# Fitting an antibody to a bacterial toxin

How can an antibody cover a surface where acids, bases and greasy side chains lie close together? Burying a nonpolar patch is usually favorable, but burying the charge beside it costs energy unless a partner replaces the lost water. This site, on the toxin component of a bacterial toxin-antitoxin system, poses that problem.

Target sequence: MKYYDWNKEKNDLLKIERDISFEQVVIAIESGGLLEIVKHPNSRKYPNQKIYLVNIDNYVYLAPFVEDEEKIFLKTIIPSKKATRKYLFKGGDTK

Starting antibody Fv: VH: QVQLVQSGAEVKKPGASVKVSCKASGYDFDFGEVHWVRQAPGQGLEWMGYIFPYTEYTKYNEKFKGKATMTSDTSASTAYMELSSLRSDDTAVYYCARVENDKEFMGYWGQGTTVTVSS VL: DIVMTQSPSTLSASVGDRVTITCKASQSVRKELAWYQQKPGKAPKLLISDATSLESGVPSRFSGSGSGTEFTLTISSLQPDDFATYFCQQRFYKSITFGQGTKLEIK

This is the structural model for those sequences.
């Protein structure tokens, strides 16, 4: 229902610096890669931000976002070694 | 407001290791980048890498891979940088610096830690 | 790595002078450039982000311009507090790199 949006220059910088894009985040959300939605840990500074935790190619990324009635605006994408360990490899379970 | 306080000066011999700490206060330590920058005596600034404490993600300058190890303790709001196999040309001031989550450049800096490597 | 080359290396000027410091990148960094001020024995201080954006609390006599490969820092009327070393820094491609610095001295 809501559409996704982002800053185009930020997306270009993410591709260059982190080898990841907002398009990949959206594809992951829509294709079963969304693991969890959490509140931003700094609720004082970012009271209206939430974070998508998404699995992309067996690695977990954090994608902070804000939303209104019509759209979801993605702010950035942060690789997470900690979340990858927690959601994809936790418990030492042999699969 | 935002403060970064680093550990004190170190004098080391070649081949030793050193671990510099950077304690943060006045902000959400976890959700931002902590960078390490060195400055040899009379020289310019050289970027070493960063850690994002909330995610434990690190990115190193290739020059320092295998030489520097960047870690953090989120419960103590402290970042660490360890240098191994010290040489005399590692003598420098080592700064930690903060890039806030919504920023791209280093807005807050620690006071620096002098590491002297001499035989 | 992108090489950042500053000119001049040392600049002598008097209080009240207008000075310009130049930073050249070996390849385009778009506008992903910052300027820092460093006084002896102190950590660098961020003055300008994204080539032109003045940081909060920085006097308006400081300004930045440029994009791509060529950037300038201008101080419109030097004050005693401005005698320091200035560094440019890029964050566009691969490792972050700094210019070699420009020392601004009192004449």
């Amino acid at each position: 229902m809501k559409y996704y949006d982002w800053n185009k220059e930020k997306n270009d910088l993410l591709k260059i610096e982190r080898d990841i894009s907002f398009e990949q985040v959206v594809i992951a959300i829509e294709s079963g890669g969304l693991l969890e939605i959490v509140k931003h840990p700094n609720s004082r500074k970012y009271p209206n931000q939430k974070i998508y935790l998404v699995n992309i190619d067996n690695y977990v990324y954090l994608a902070p976002f804000v939303e209104d009635e019509e759209k979801i605006f993605l702010k950035t994408i942060i690789p997470s070694k900690k979340a990858t360990r927690k959601y994809l490899f936790k418990g030492g379970d042999t699969k | 407001q935002v403060q970064l306080v680093q550990s004190g000066a170190e004098v080391k011999k070649p081949g030793a290791s050193v671990k510099v700490s950077c304690k943060a206060s006045g902000y959400d330590f976890d959700f931002g980048e902590v960078h390490w920058v060195r400055q040899a005596p009379g020289q310019g600034l050289e970027w070493m890498g960063y850690i994002f404490p909330y995610t434990e993600y690190t990115k190193y300058n290739e020059k320092f891979k295998g030489k520097a190890t960047m870690t953090s303790d989120t419960s103590a709001s402290t970042a660490y940088m360890e240098l191994s196999s010290l040489r005399s040309d590692d003598t420098a001031v080592y700064y930690c610096a903060r890039v806030e989550n919504d920023k791209e450049f280093m807005g807050y800096w620690g006071q620096g830690t002098t590491v002297t490597v001499s035989s | 790595d992108i090489v950042m080359t500053q000119s001049p290396s040392t600049l002598s000027a008097s209080v009240g002078d207008r000075v310009t410091i130049t930073c050249k990148a070996s390849q385009s960094v778009r506008k992903e450039l910052a300027w820092y001020q460093q006084k002896p024995g102190k950590a660098p201080k961020l003055l300008i982000s994204d080539a032109t954006s003045l940081e909060s609390g920085v006097p308006s006599r400081f300004s930045g311009s440029g994009s791509g490969t060529e950037f300038t820092l201008t101080i419109s009327s030097l004050q005693p507090d401005d005698f320091a070393t200035y560094f440019c820094q890029q964050r566009f491609y691969k490792s972050i790199t700094f210019g070699q610095g420009t020392k601004l001295e009192i004449k």

All structures and binding outcomes here are computed rather than measured. Antibody residues are marked heavy or light and numbered sequentially along each chain; residues without a chain name belong to the target. Each design is compared with the working design, the best so far.

## Design 1

Problem: What happens when heavy Y50W and T55Q in CDR-H2 join heavy D102V in CDR-H3 and light K31N in CDR-L1?

Solution: The design scores far below the start, with no reliable pose. Heavy T55 has the most to lose, since it lies against I78 and S80 and hydrogen-bonds with the backbone of P79, K81 and K82. A longer glutamine may disturb that fit, but the edits cannot be separated.

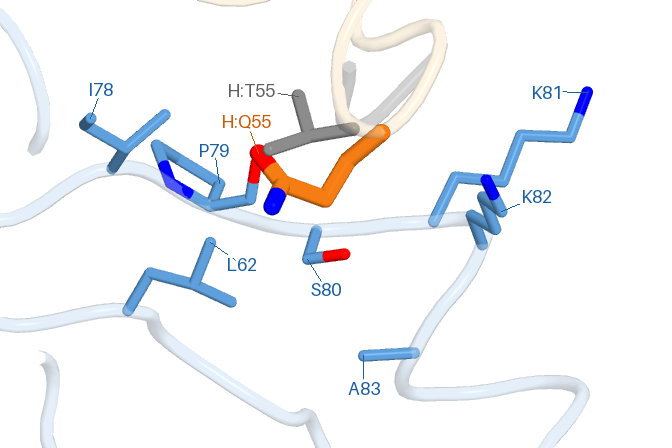
Heavy T55Q is overlaid on the earlier pose near I78 to A83, with the old side chain gray, the new one orange and target residues blue. Throughout, dashed lines are the polar contacts of just the one model drawn; the text follows the consensus of the predictions, so the two can differ.

## Design 2

Problem: What does adding a hydroxyl through heavy F31Y do in CDR-H1?

Solution: It is predicted to weaken binding greatly. The phenylalanine nestles among H40, P41, I51, L62, P64 and I78, whereas the variant cannot be placed confidently. A hydroxyl may be costly to bury in this largely nonpolar patch.

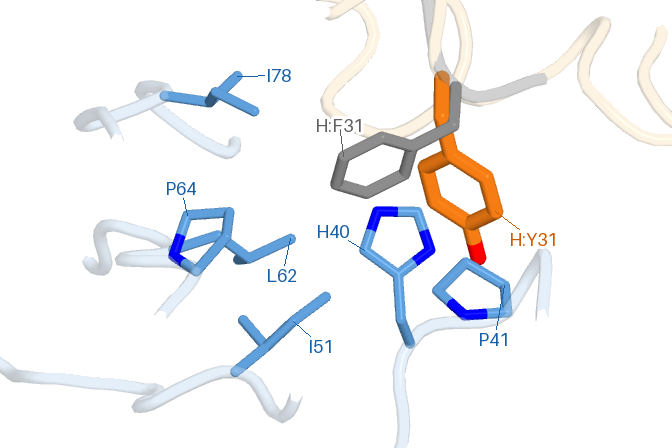
Heavy F31Y is overlaid on the earlier pose near H40, I51 and I78.

## Design 3

Problem: How does light F92L in CDR-L3 fare?

Solution: The design is predicted to bind much more weakly, and its pose is uncertain. The original ring rests on L13 and I16 of a target helix. Leucine is also greasy but may cover them less well.

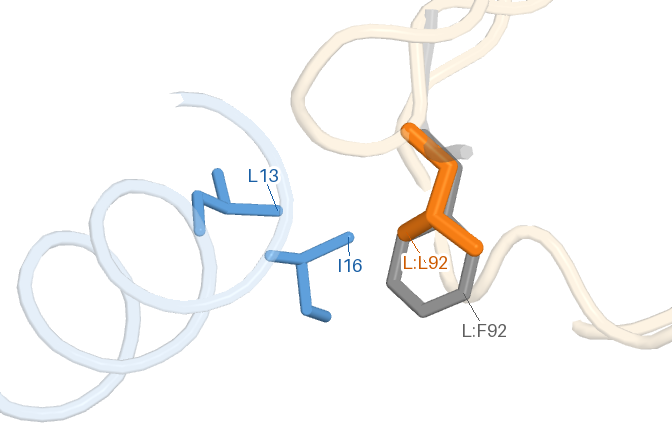
Light F92L is overlaid on the earlier pose beside L13 and I16.

## Design 4

Problem: What follows from heavy N101Y in CDR-H3?

Solution: The edit is predicted to strengthen binding and enters the working design. Asparagine only grazes the target, while tyrosine presses against H40, Y46, P64 and T76 and hydrogen-bonds to Q49. The ring appears to fill vacant space while offering a polar partner.

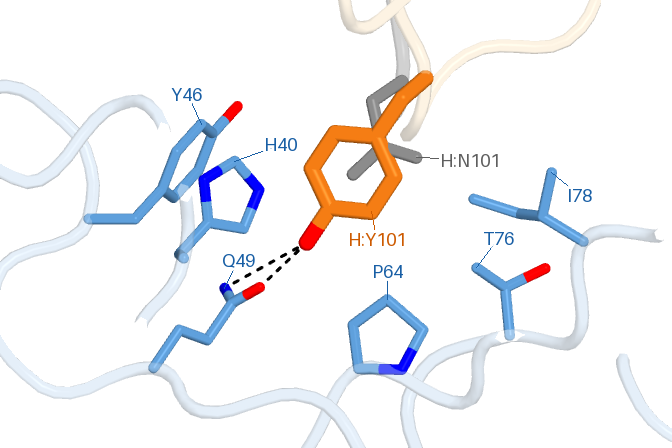
Heavy N101Y is shown with H40, Y46, Q49, P64 and T76.

## Design 5

Problem: How does light R30S in CDR-L1 compare?

Solution: It scores far below the working design. Arginine forms a salt bridge with D12, and no dependable pose emerges with serine. A short, neutral side chain probably cannot replace that pairing.

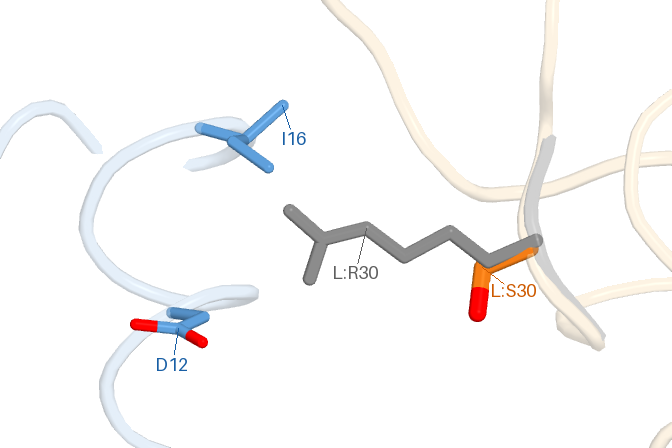
Light R30S is overlaid on the earlier pose near D12 and I16.

## Design 6

Problem: What does heavy D102L do in CDR-H3?

Solution: The design is predicted to bind more tightly, so the edit is kept. Aspartate's hydrogen bond to Y46 gives way to leucine packing against K75 and T76, whose hydrocarbon portions may suit a nonpolar neighbor. Meanwhile, heavy Y27 meets R44 and heavy Y101 leaves T76.

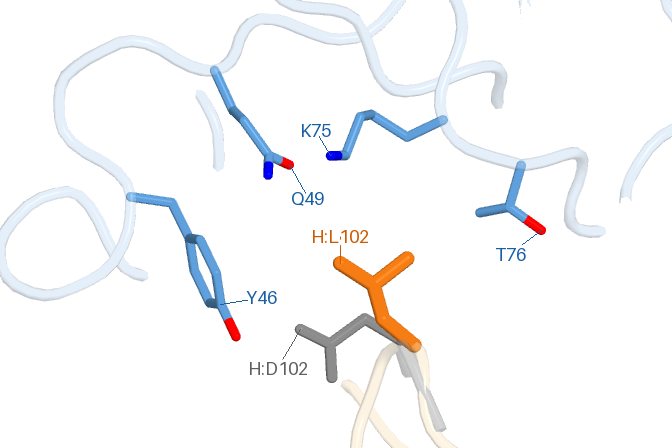
Heavy D102L is shown with Y46, K75 and T76.

## Design 7

Problem: What comes of removing a CDR-H1 charge with heavy D28T?

Solution: Predicted binding is about the same, and aspartate stays. Threonine still lies against N42, though the hydrogen bond to it disappears, as does the contact of heavy Y27 with R44. Neither interaction seems essential.

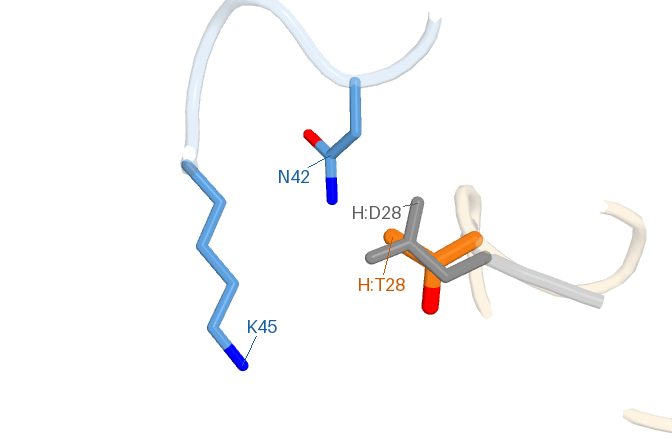
Heavy D28T is shown with N42 and K45.

## Design 8

Problem: How do heavy Y57W in CDR-H2, heavy L102V, light R30Y and light F92W fare together?

Solution: They are predicted to weaken binding sharply, leaving no trustworthy pose. Light R30Y removes the charge that pairs with D12. The others reshape side chains touching P79 (heavy Y57), K75 and T76 (heavy L102), and L13 and I16 (light F92). Design 5 makes the lost charge a plausible but unproven cause.

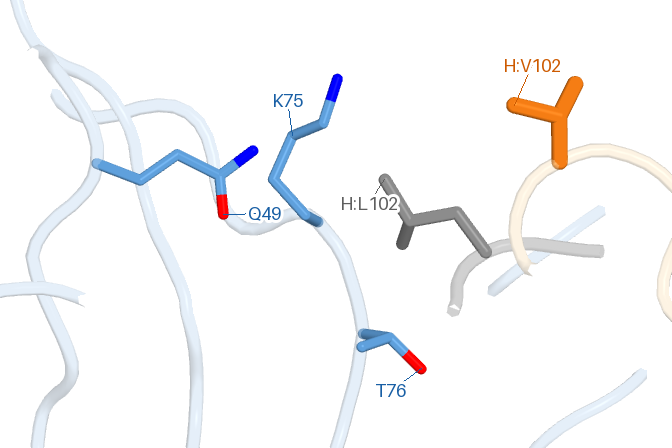
Heavy L102V is overlaid on the earlier pose near Q49, K75 and T76.

## Design 9

Problem: What is the effect of heavy E56F in CDR-H2?

Solution: Much weaker binding is predicted, with the pose unresolved. Glutamate lies along K82 and forms a salt bridge with R85. Phenylalanine offers this basic helix no countercharge, which likely explains the loss.

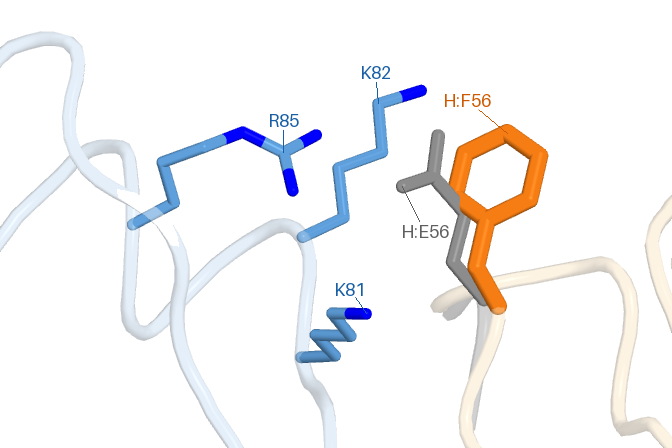
Heavy E56F is overlaid on the earlier pose near K81, K82 and R85.

## Design 10

Problem: How does heavy Y101L in CDR-H3 compare?

Solution: It scores far below the working design and cannot be positioned reliably. Tyrosine contacts H40, Y46 and P64 and hydrogen-bonds to Q49. Leucine lacks both the flat ring and the hydroxyl, and either could matter.

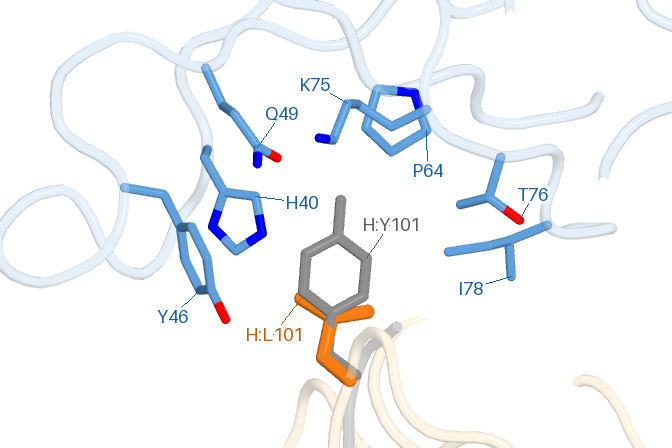
Heavy Y101L is overlaid on the earlier pose near H40, Y46, Q49 and P64.

## Design 11

Problem: What happens with heavy Y27R in CDR-H1, heavy Y50W, light E32F in CDR-L1 and light Y93G in CDR-L3?

Solution: The combination scores above the working design, and all four edits carry forward. Light F32 covers E9 as well as L13, replacing an acid near an acidic helix. Heavy W50 leans on R18, which tyrosine only brushed. However, light G93 gives up packing against I16, and heavy R27 trades packing against R44 for a like charge beside it.

Elsewhere, heavy K59 reaches E17, heavy Y54 gains a backbone hydrogen bond with K82, and heavy L102 leaves K75. Better coverage of the helix may help, but no single edit can take the credit.

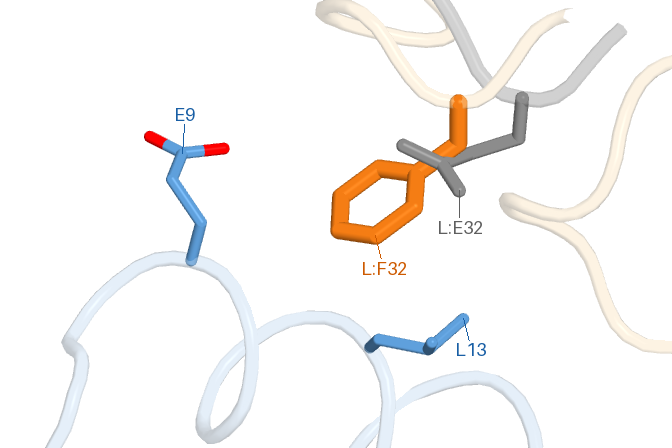
Light E32F is shown with E9 and L13.

## Design 12

Problem: What does light F92Y do in CDR-L3?

Solution: It scores about level with the working design, which keeps phenylalanine. Both rings contact D12, L13 and I16. Alongside design 3, this suggests that the ring matters and a hydroxyl is tolerated.

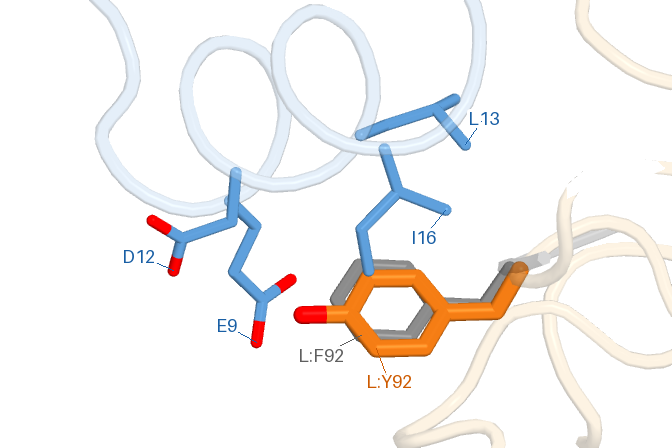
Light F92Y is shown with D12, L13 and I16.

## Design 13

Problem: What follows from heavy E33R in CDR-H1, heavy E56R, heavy Y101T and, in CDR-L3, light R91G?

Solution: The design is predicted to bind far more weakly and has no credible pose. Heavy E33 and heavy E56 pair with R18 and R85, respectively, so arginines there would face like charges. Light R91's salt bridge to E17 and the heavy Y101 ring also go. Any of these changes could contribute.

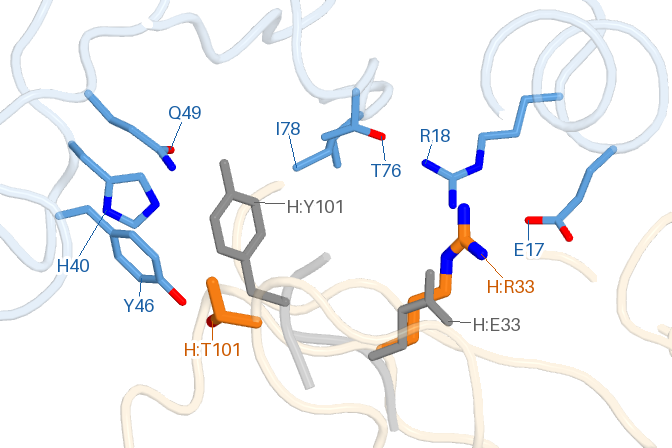
Heavy Y101T and heavy E33R are overlaid on the earlier pose near E17, R18, Y46 and Q49.

## Design 14

Problem: How do heavy R27S, heavy F31Y, heavy Y101K and light R30K fare together?

Solution: They score below the working design. Heavy K101 hydrogen-bonds to H40 and Q49 but loses P64. Light K30 bridges to D12, where arginine also reached E9, and sits near the positive K8. Heavy S27 makes no lasting contact. Heavy Y31 retains the phenylalanine's contacts, so tyrosine can fit in this setting despite design 2. The cause of the decline is not isolated.

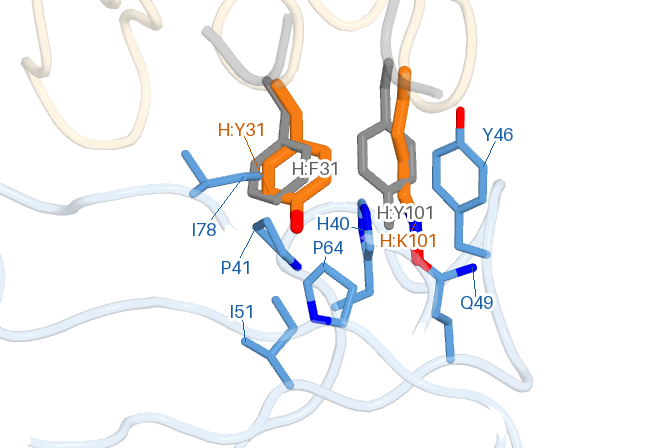
Heavy F31Y and heavy Y101K are shown with H40, P41, Y46 and Q49.

## Design 15

Problem: What comes of heavy F31M, heavy E56W, heavy L102Y and light R91M?

Solution: The set is predicted to weaken binding greatly, and its pose is unreliable. It removes the charged partners of R85 and E17, replaces the ring against I51 and I78, and adds bulk near T76. The loss of heavy E56 echoes design 9, though the other edits may share the blame.

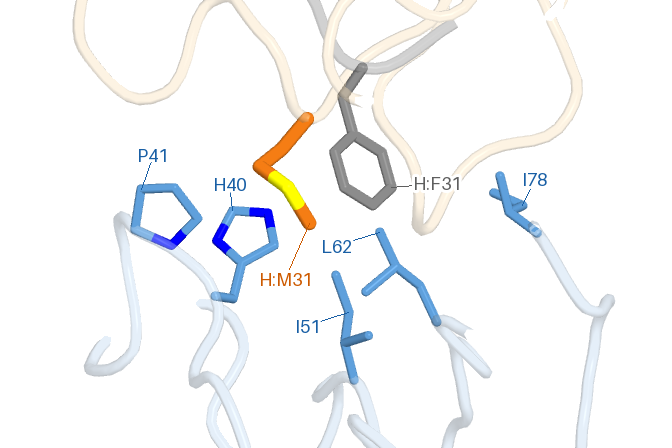
Heavy F31M is shown with H40, P41, I51 and I78.

## Design 16

Problem: What happens when heavy W50Y restores the starting CDR-H2 residue?

Solution: Predicted binding hardly changes, and tryptophan stays. Packing against R18 gives way to hydrogen bonds with E17 and R18, while heavy Y57 moves against R18. Tryptophan therefore seems unnecessary for the gain in design 11.

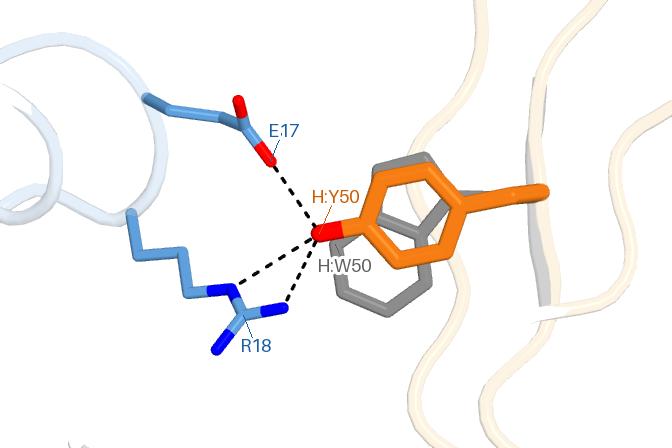
Heavy W50Y is shown with E17 and R18.

## Design 17

Problem: How does heavy F52K in CDR-H2 compare?

Solution: It scores far below the working design. Lysine keeps the ring's contact with I78 but brings a positive charge near R18. Heavy W50 loses its packing against R18, and heavy Y54 loses L62. Repulsion and poorer nonpolar coverage are likely causes.

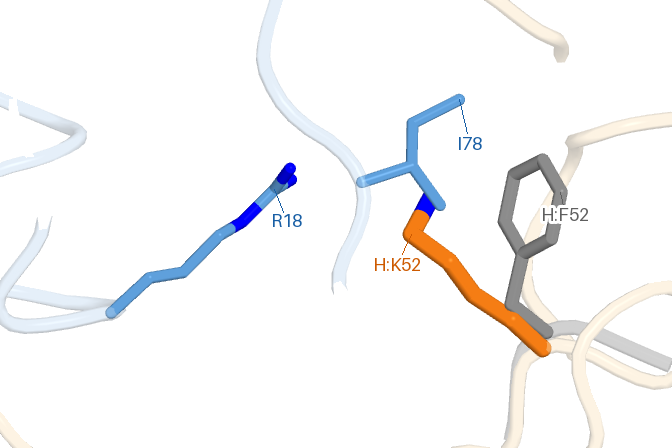
Heavy F52K is shown with R18 and I78.

## Design 18

Problem: What does shortening a CDR-H2 side chain through heavy E56D do?

Solution: Predicted binding is essentially unchanged, so glutamate remains. Aspartate preserves both the K82 contact and the R85 salt bridge, suggesting that charge matters more than length.

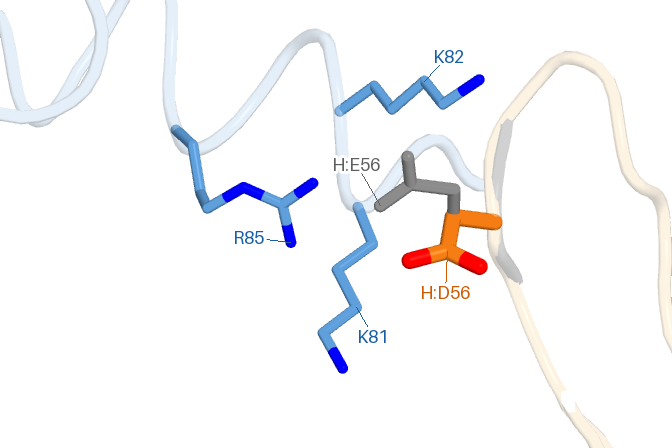
Heavy E56D is shown with K81, K82 and R85.

## What this target wants from a binder

Design 11 is the best overall and scores far above the start, with a confidently predicted interface. It carries heavy Y27R, Y50W, N101Y and D102L, plus light E32F and Y93G.

Final sequence: VH: QVQLVQSGAEVKKPGASVKVSCKASGRDFDFGEVHWVRQAPGQGLEWMGWIFPYTEYTKYNEKFKGKATMTSDTSASTAYMELSSLRSDDTAVYYCARVEYLKEFMGYWGQGTTVTVSS VL: DIVMTQSPSTLSASVGDRVTITCKASQSVRKFLAWYQQKPGKAPKLLISDATSLESGVPSRFSGSGSGTEFTLTISSLQPDDFATYFCQQRFGKSITFGQGTKLEIK

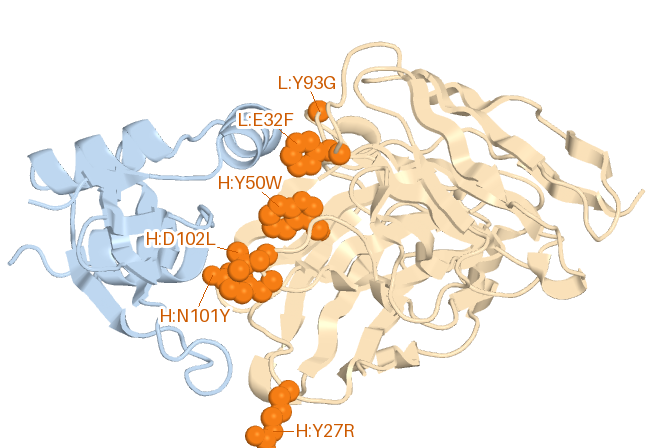
The whole final complex shows the target in pale blue, the binder in pale orange and side chains that differ from the start as orange spheres.

The predictions favor an aromatic core: phenylalanines at heavy 31 and heavy 52 around I78, and tyrosine at heavy 101 against H40, Y46 and Q49. Leucine is preferred to aspartate at heavy 102, beside T76. Phenylalanine or tyrosine suits light 92 over L13 and I16, while light F32 has support only as part of a group.

Around that core, they favor matched charges: either acid at heavy 56 for R85, and arginine at light 30 for D12. Heavy 28 accepts aspartate or threonine, and heavy 50 accepts tyrosine or tryptophan. The changes to avoid, by these predictions, are removing those matched charges, swapping the ring at heavy 101 or light 92 for leucine, adding a hydroxyl at heavy 31, and placing lysine at heavy 52 beside R18.